Shaping an antibody interface on the Pescadillo BRCT domain

A surface that mixes acidic, basic and nonpolar groups poses an awkward problem: a binder must cover it closely while replacing the hydrogen bonds that its polar groups made with water. The target here, the BRCT domain of the Pescadillo homolog from Leishmania major, offered such a surface to an antibody Fv. Every structure and outcome below is a computed view of the interface, not a laboratory measurement.

Target sequence: KVRELFRGLTFFISREVPAKHFALVINACGGRVATDYVPSNITHVVVDRPALPPGMKKHDQLEYVQPQYIFDCLNARLVLPVTGYRI

Starting design: VH: QVQLVQSGAEVKKPGSSVKVSCKASGYTFTDYSISWVRQAPGQGLEYLGIIEPDDGDTNYNEKFKGRVTITADKSTSTAYMELSSLRSEDTAVYYCARRGDGGRKVFNPLGVWGQGTMVTVSS VL: DVVMTQSPLSLPVTLGQPASISCRSSQSIQDGNVPSFLYWFQQRPGQSPRRLIYKISNLDSGVPDRFSGSGSGTDFTLKISRVEAEDVGVYYCMQRRGFTFTFGQGTKLEIK

Folding the sequences together gives this model.
């Protein structure tokens, strides 16, 4: 079901991404939105840039994806592989 | 093709230290974290800690914090686990493990395992 | 701290019959702010552990479809629809909570 599409997933939204819009979508689909970049507390980082923001340490345990990933998952009604959406 | 090859068995005295190596091949070493897990004879699996080899960042099981040190050498694609102040209950097979191929899926841990290294602690 | 409890600890099974292994977590995988996920591992005699199932119900590559995983919250189950001789070994559930892994104590599966 779409309401549980992102169940168990926690997204951190980078400052350049429209946070309110994506937070609404993520929450409506059962996901959580983190307010702070604490890697052990998140699963995905939404970044709309070619490189991570300064001071954001990359962790190989997290997925760093373009914002389009969220809408494509919704359209497919499925958590898609991140290939092609990574930054 | 992805392989984790560990160093050979060791016999140690109580109070000493052991350092087990885990040589990685078949992939880009700095792209994948390495975890360490042990298994005492006839017992279950117990997590020790994890390292991100690119910058050496570590996270340890609180039970072993202060006694375990995990490091990585990028030039040789080798991770190390050192356990100090050894006791007889530290006798175990020590495994290194990498997360699985398919970083397309979140939290895909412990997918590739080394062969294990027996560490025996006896007087 | 999370405690993972498996039952039964010893599971003798007749060849060709189904087997079911339970795993209970002291903390729900849906509780709190820390992402948590459930996995199953198999360790055949004399071998390193092998991951069978990631994220509750997803079979790893090369794992026969007679294996299945299910559950939510605190209660999880690994099932084998028809036990084969190669299935002998010890089975572990594990919860990943953030970057911390906690294993159950293991269930030894044997052929009667």

Numbering runs sequentially along each chain. Antibody residues are marked VH or VL, and unmarked residues belong to the target. Each mutant was made from the running best, initially the starting design, and compared with it.

VL R96K, in CDR-L3, left predicted affinity about the same. The arginine had only grazed the target's Gln61, whereas lysine hydrogen-bonded to it, and VH Phe107 gained contacts with Asp60, Gln61 and Glu63. These additions brought no evident advantage, so the starting design remained the running best.

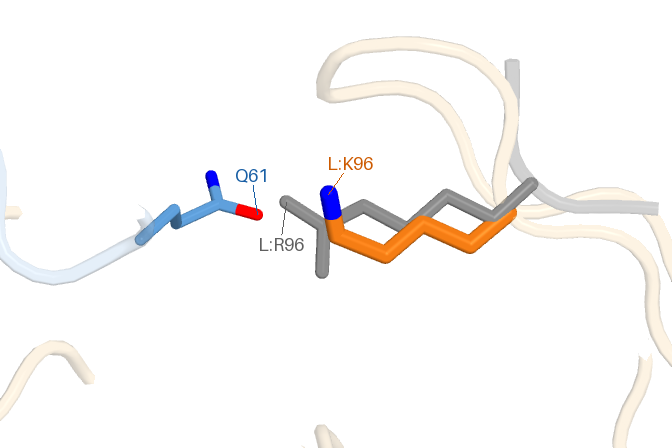
VL R96K beside Gln61, with the old side chain in gray, the new one in orange and the target in blue. Throughout, dashed lines are the polar contacts of just the one model drawn; a bond that most other predictions lack is treated as absent in the text.

With VH F107H, in CDR-H3, predicted binding was weaker. Both rings rested against Thr43, so the contacts did not explain the difference. Possibly the more polar histidine was costlier to remove from water.

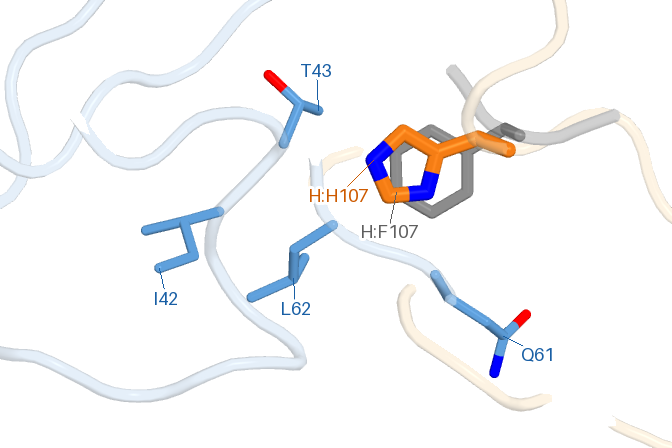
VH F107H with target residues Ile42, Thr43, Gln61 and Leu62.

VH R104S, in the same loop, raised predicted affinity and became the running best. Arginine had lain against Pro81, while serine hydrogen-bonded to Glu63. VH Glu52 also gained a hydrogen bond to the Asp60 backbone, although VH Lys105 came near the similarly charged Arg86. A smaller, neutral side chain may have fitted this neighborhood more easily than a long cation.

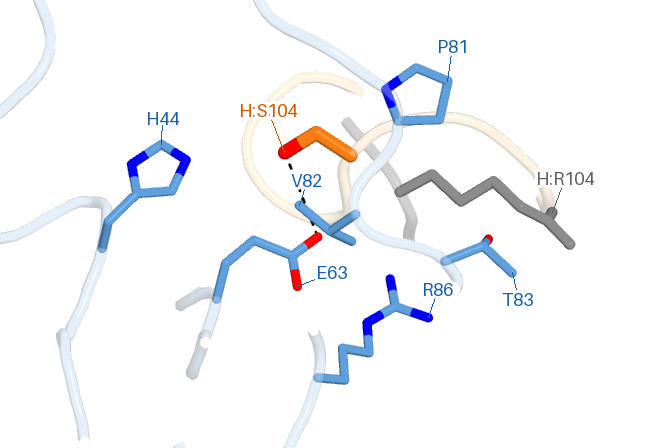
VH R104S among target residues including Glu63, Pro81 and Arg86.

When VL Q30E was combined with VL R96K, the modelled interface improved, and both were carried forward. In CDR-L1, VL Gln30 had brushed Arg7, and the glutamate had no lasting target contact. VL Arg96, which by now lay against Gln61 and bonded to its backbone, gave way to a lysine that also hydrogen-bonded to Gln61. The earlier neutrality of VL R96K hints at a role for the glutamate, perhaps through longer-range electrostatics, but the background had changed and neither substitution can take sole credit.

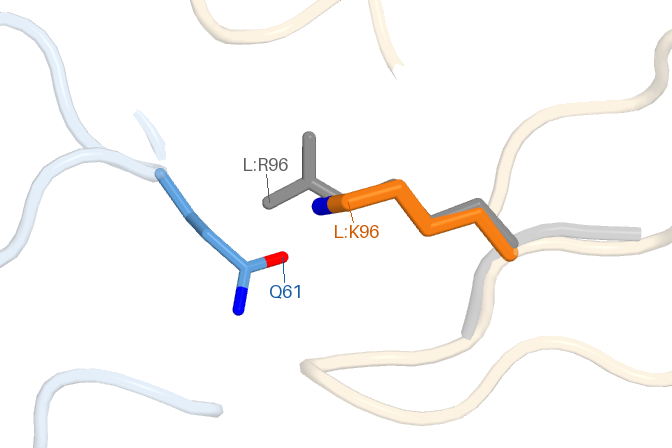
VL R96K, one substitution of the pair, beside the target's Gln61.

VL P35L, in CDR-L1, made predicted affinity fall sharply. Leucine met Asn41, Ile42 and Thr43, just as proline had, so the partners alone did not account for the loss. Proline's compact ring restricts the backbone and may have held the loop in a shape that matched this stretch of the target.

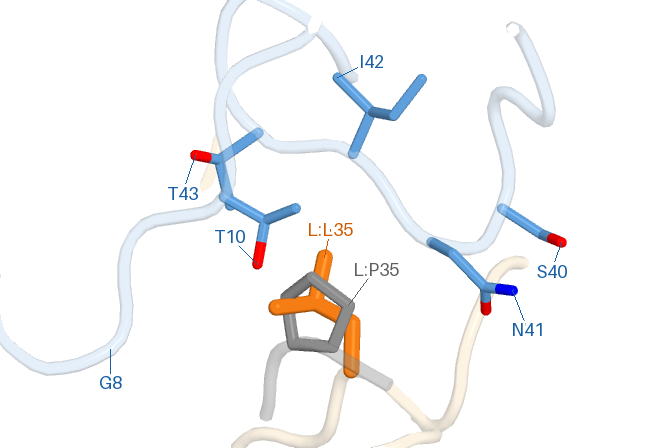
VL P35L facing target residues Asn41, Ile42 and Thr43.

The pair VL V34L and VL G98D was predicted to be severely damaging. VL Val34 had skimmed Ser40 and Asn41, and the leucine settled against Asn41. In CDR-L3, VL Gly98 had lightly met Ser40 and Gln61, and the aspartate hydrogen-bonded to Ser40. Added bulk, a partly buried charge or the loss of glycine's flexibility could have outweighed these new contacts, but this mutant did not separate the causes.

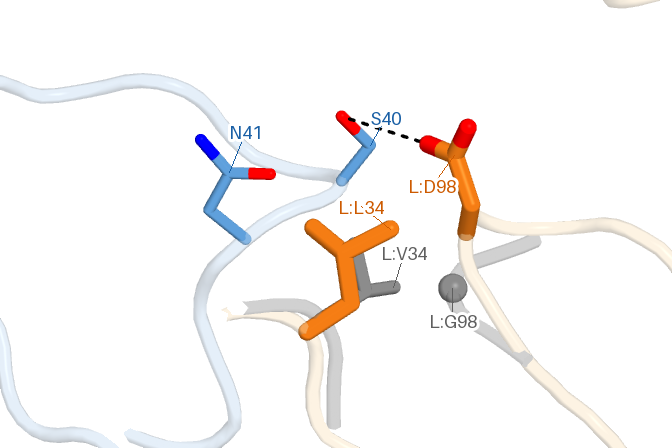
VL V34L and VL G98D near the target's Ser40 and Asn41.

VH K105R, in CDR-H3, made little difference to predicted binding and was not kept. Either residue lay against Glu63 and hydrogen-bonded to it through the antibody backbone. Arginine added packing against Arg86, but it preserved the positive charge near Lys58 and Arg86, so the local chemistry was much the same.

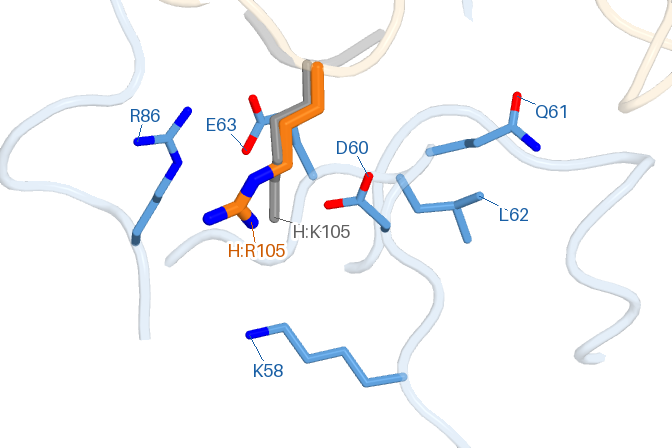
VH K105R with target residues including Lys58, Glu63 and Arg86.

With VH E52H and VH R99H together, the modelled interface deteriorated greatly. VH Glu52, in CDR-H2, had fitted against His59 and Asp60 and bonded to the Asp60 backbone, while VH Arg99, in CDR-H3, had formed a salt bridge with Asp60. VH His52 scarcely reached these residues, and VH His99 found no stable partner. The antibody shifted, and VH Ser104 lost its bond to Glu63. Mostly neutral histidines probably could not reproduce the network around Asp60, though each substitution's share of the loss was unresolved.

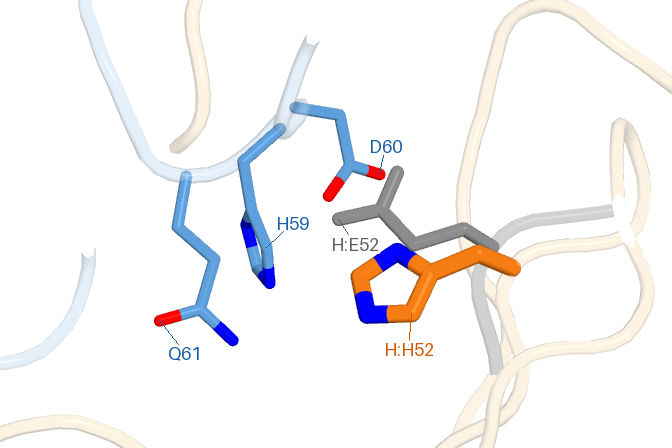
VH E52H beside target residues His59, Asp60 and Gln61.

VH S104N was predicted to be tolerated, with no gain, so serine stayed. Asparagine exchanged the hydrogen bond to Glu63 for glancing contacts with residues including His44, Tyr69 and Val82. Elsewhere, VH Gly103 gained a backbone hydrogen bond with Val82 and VH Lys105 a salt bridge with Asp60, while VL Lys96 lost its bond to Gln61. These changes may have offset one another.

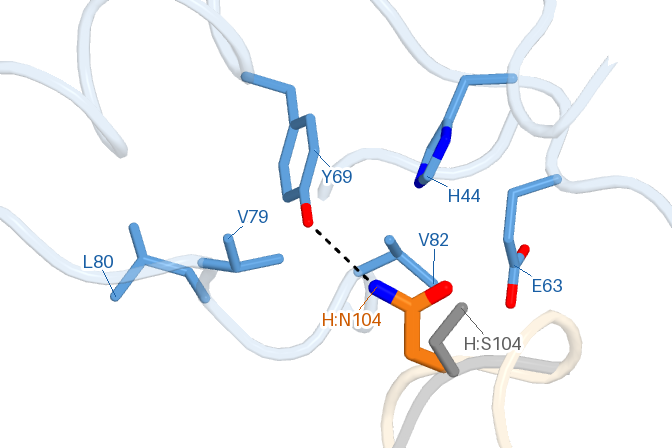
VH S104N among the target's His44, Glu63, Tyr69, Val79, Leu80 and Val82.

After VL V34S, predicted affinity held steady, and the running best was unchanged. Serine replaced valine's marginal contacts at Ser40 and Asn41 with a hydrogen bond to Asn41, and the VL Glu30 backbone bonded to Arg32. Such bonds may earn little when water serves as an equally good partner.

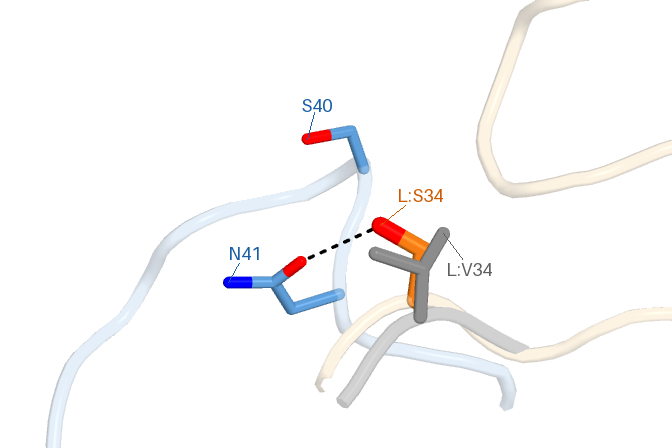
VL V34S next to target residues Ser40 and Asn41.

Combining VH D57L with VL F37I gave far weaker predicted binding. In CDR-H2, VH Asp57 had formed a salt bridge with the target's Lys57, whereas leucine leaned on His59. In CDR-L1, VL Phe37 had covered Leu9 and Thr43, whereas isoleucine made no persistent contact. Losing the charge pair, the aromatic packing or both could explain the result, which came despite a new salt bridge between VH Lys105 and Asp60.

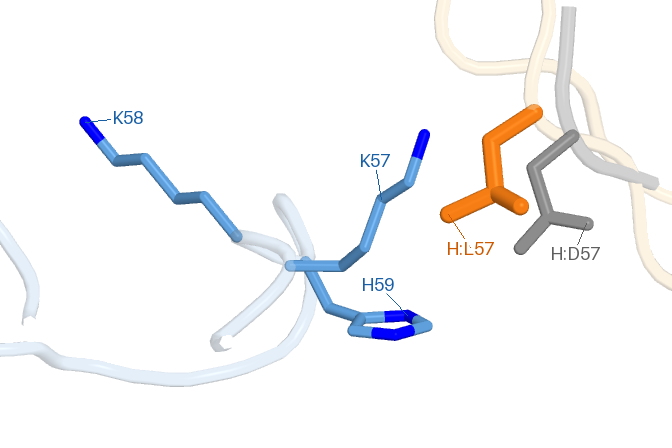
VH D57L with the target's Lys57, Lys58 and His59.

For VH F107V, predicted affinity was essentially unchanged, and phenylalanine was retained. The ring had rested on Leu9 in the running best, while valine had no regular partner. The salt bridges from VH Asp55 and VH Asp57 to Lys57 also disappeared. Neither the ring nor those bridges therefore seemed indispensable, which cautions against blaming the previous result on VH D57L alone.

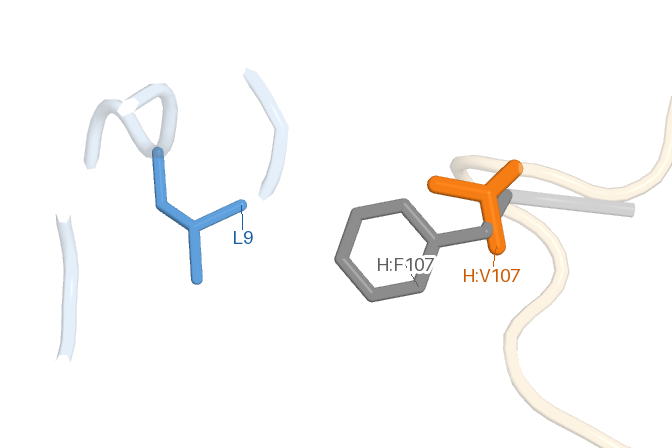
VH F107V near the target's Leu9.

The mutant carrying VH S33Y and VL P35S had much lower predicted affinity. VH Ser33, in CDR-H1, had hydrogen-bonded to Asp60 through both backbone and side chain, and VL Pro35 had lain across Asn41, Ile42 and Thr43. The mutant could not be placed reliably on the target, so its contacts were unknown. Crowding by tyrosine and a looser loop without proline are both plausible.

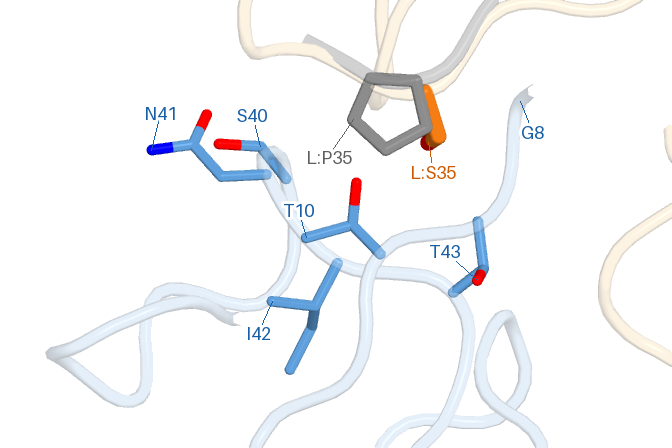
VL P35S with target residues including Asn41, Ile42 and Thr43.

VH K105N left predicted binding neither stronger nor weaker and was not adopted. Asparagine preserved the packing and backbone hydrogen bond at Glu63, removed the positive charge near Lys58 and Arg86, and bonded to Arg86 and the Asp60 backbone. Meanwhile VH Glu52 traded its Asp60 contacts for bonds to Lys57 and His59. Since lysine, arginine and asparagine fared alike, charge here appeared to matter little.

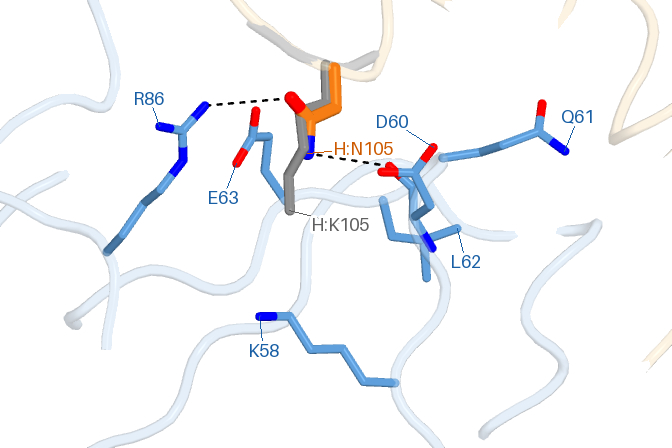
VH K105N alongside the target's Lys58, Asp60, Glu63 and Arg86.

When VH K105I accompanied VH F107V, predicted affinity fell. Isoleucine gave up lysine's contacts with Glu63 for packing against Val79 and a backbone hydrogen bond to His44. Valine met Gln61, Leu62 and Glu63, where phenylalanine had met Leu9, and VH Glu52 lost its hold on Asp60. Because VH F107V alone had been tolerated, the likely cause was the branched, nonpolar isoleucine, by itself or in combination with valine.

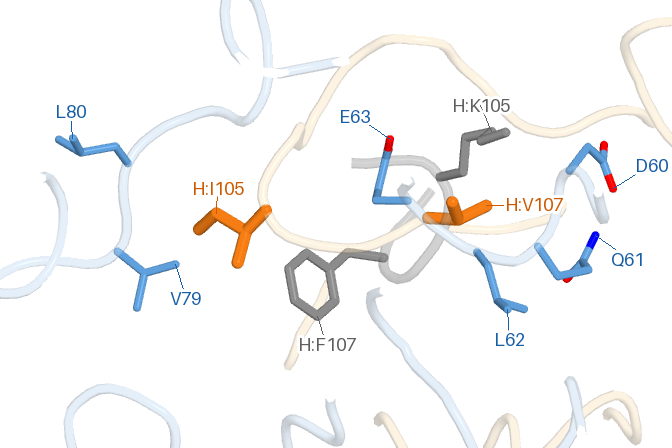
VH K105I and VH F107V near target residues Asp60 to Glu63, Val79 and Leu80, with the old binder superimposed on the new pose.

The best design overall carried VH R104S, VL Q30E and VL R96K. Its predicted binding was far stronger than that of the starting design, and its interface was modelled with confidence.

Final design: VH: QVQLVQSGAEVKKPGSSVKVSCKASGYTFTDYSISWVRQAPGQGLEYLGIIEPDDGDTNYNEKFKGRVTITADKSTSTAYMELSSLRSEDTAVYYCARRGDGGSKVFNPLGVWGQGTMVTVSS VL: DVVMTQSPLSLPVTLGQPASISCRSSQSIEDGNVPSFLYWFQQRPGQSPRRLIYKISNLDSGVPDRFSGSGSGTDFTLKISRVEAEDVGVYYCMQKRGFTFTFGQGTKLEIK

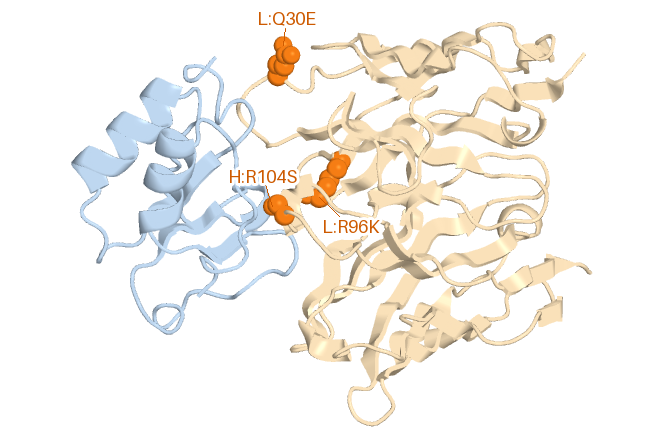
The whole final complex, with the target in pale blue, the binder in pale orange and side chains that differ from the start as orange spheres.

Taken together, the predictions favored close nonpolar packing beside a polar network. The packing came from VL Pro35 on Asn41 to Thr43 and the aromatic VL Phe37 on Leu9 and Thr43, supported by VH Val106 and VL Phe99, which were never varied. The network surrounded the target's Asp60 with the small VH Ser33, acidic VH Glu52 and basic VH Arg99, while VH Asp55 and VH Asp57 paired with Lys57. Among these positions, only the proline's importance was isolated by a single substitution.

The predictions also favored a small, neutral polar residue over arginine at VH 104, a polar or basic residue whose backbone stayed on Glu63 at VH 105, and glutamate at VL 30 together with lysine at VL 96. VH 107 accepted phenylalanine or valine, while histidine was disfavored. The substitutions to avoid, as modelled, were those that replaced VL Pro35, disrupted the Asp60 network, enlarged VL 34 and VL 98 together, or removed VH Asp57 and VL Phe37 together.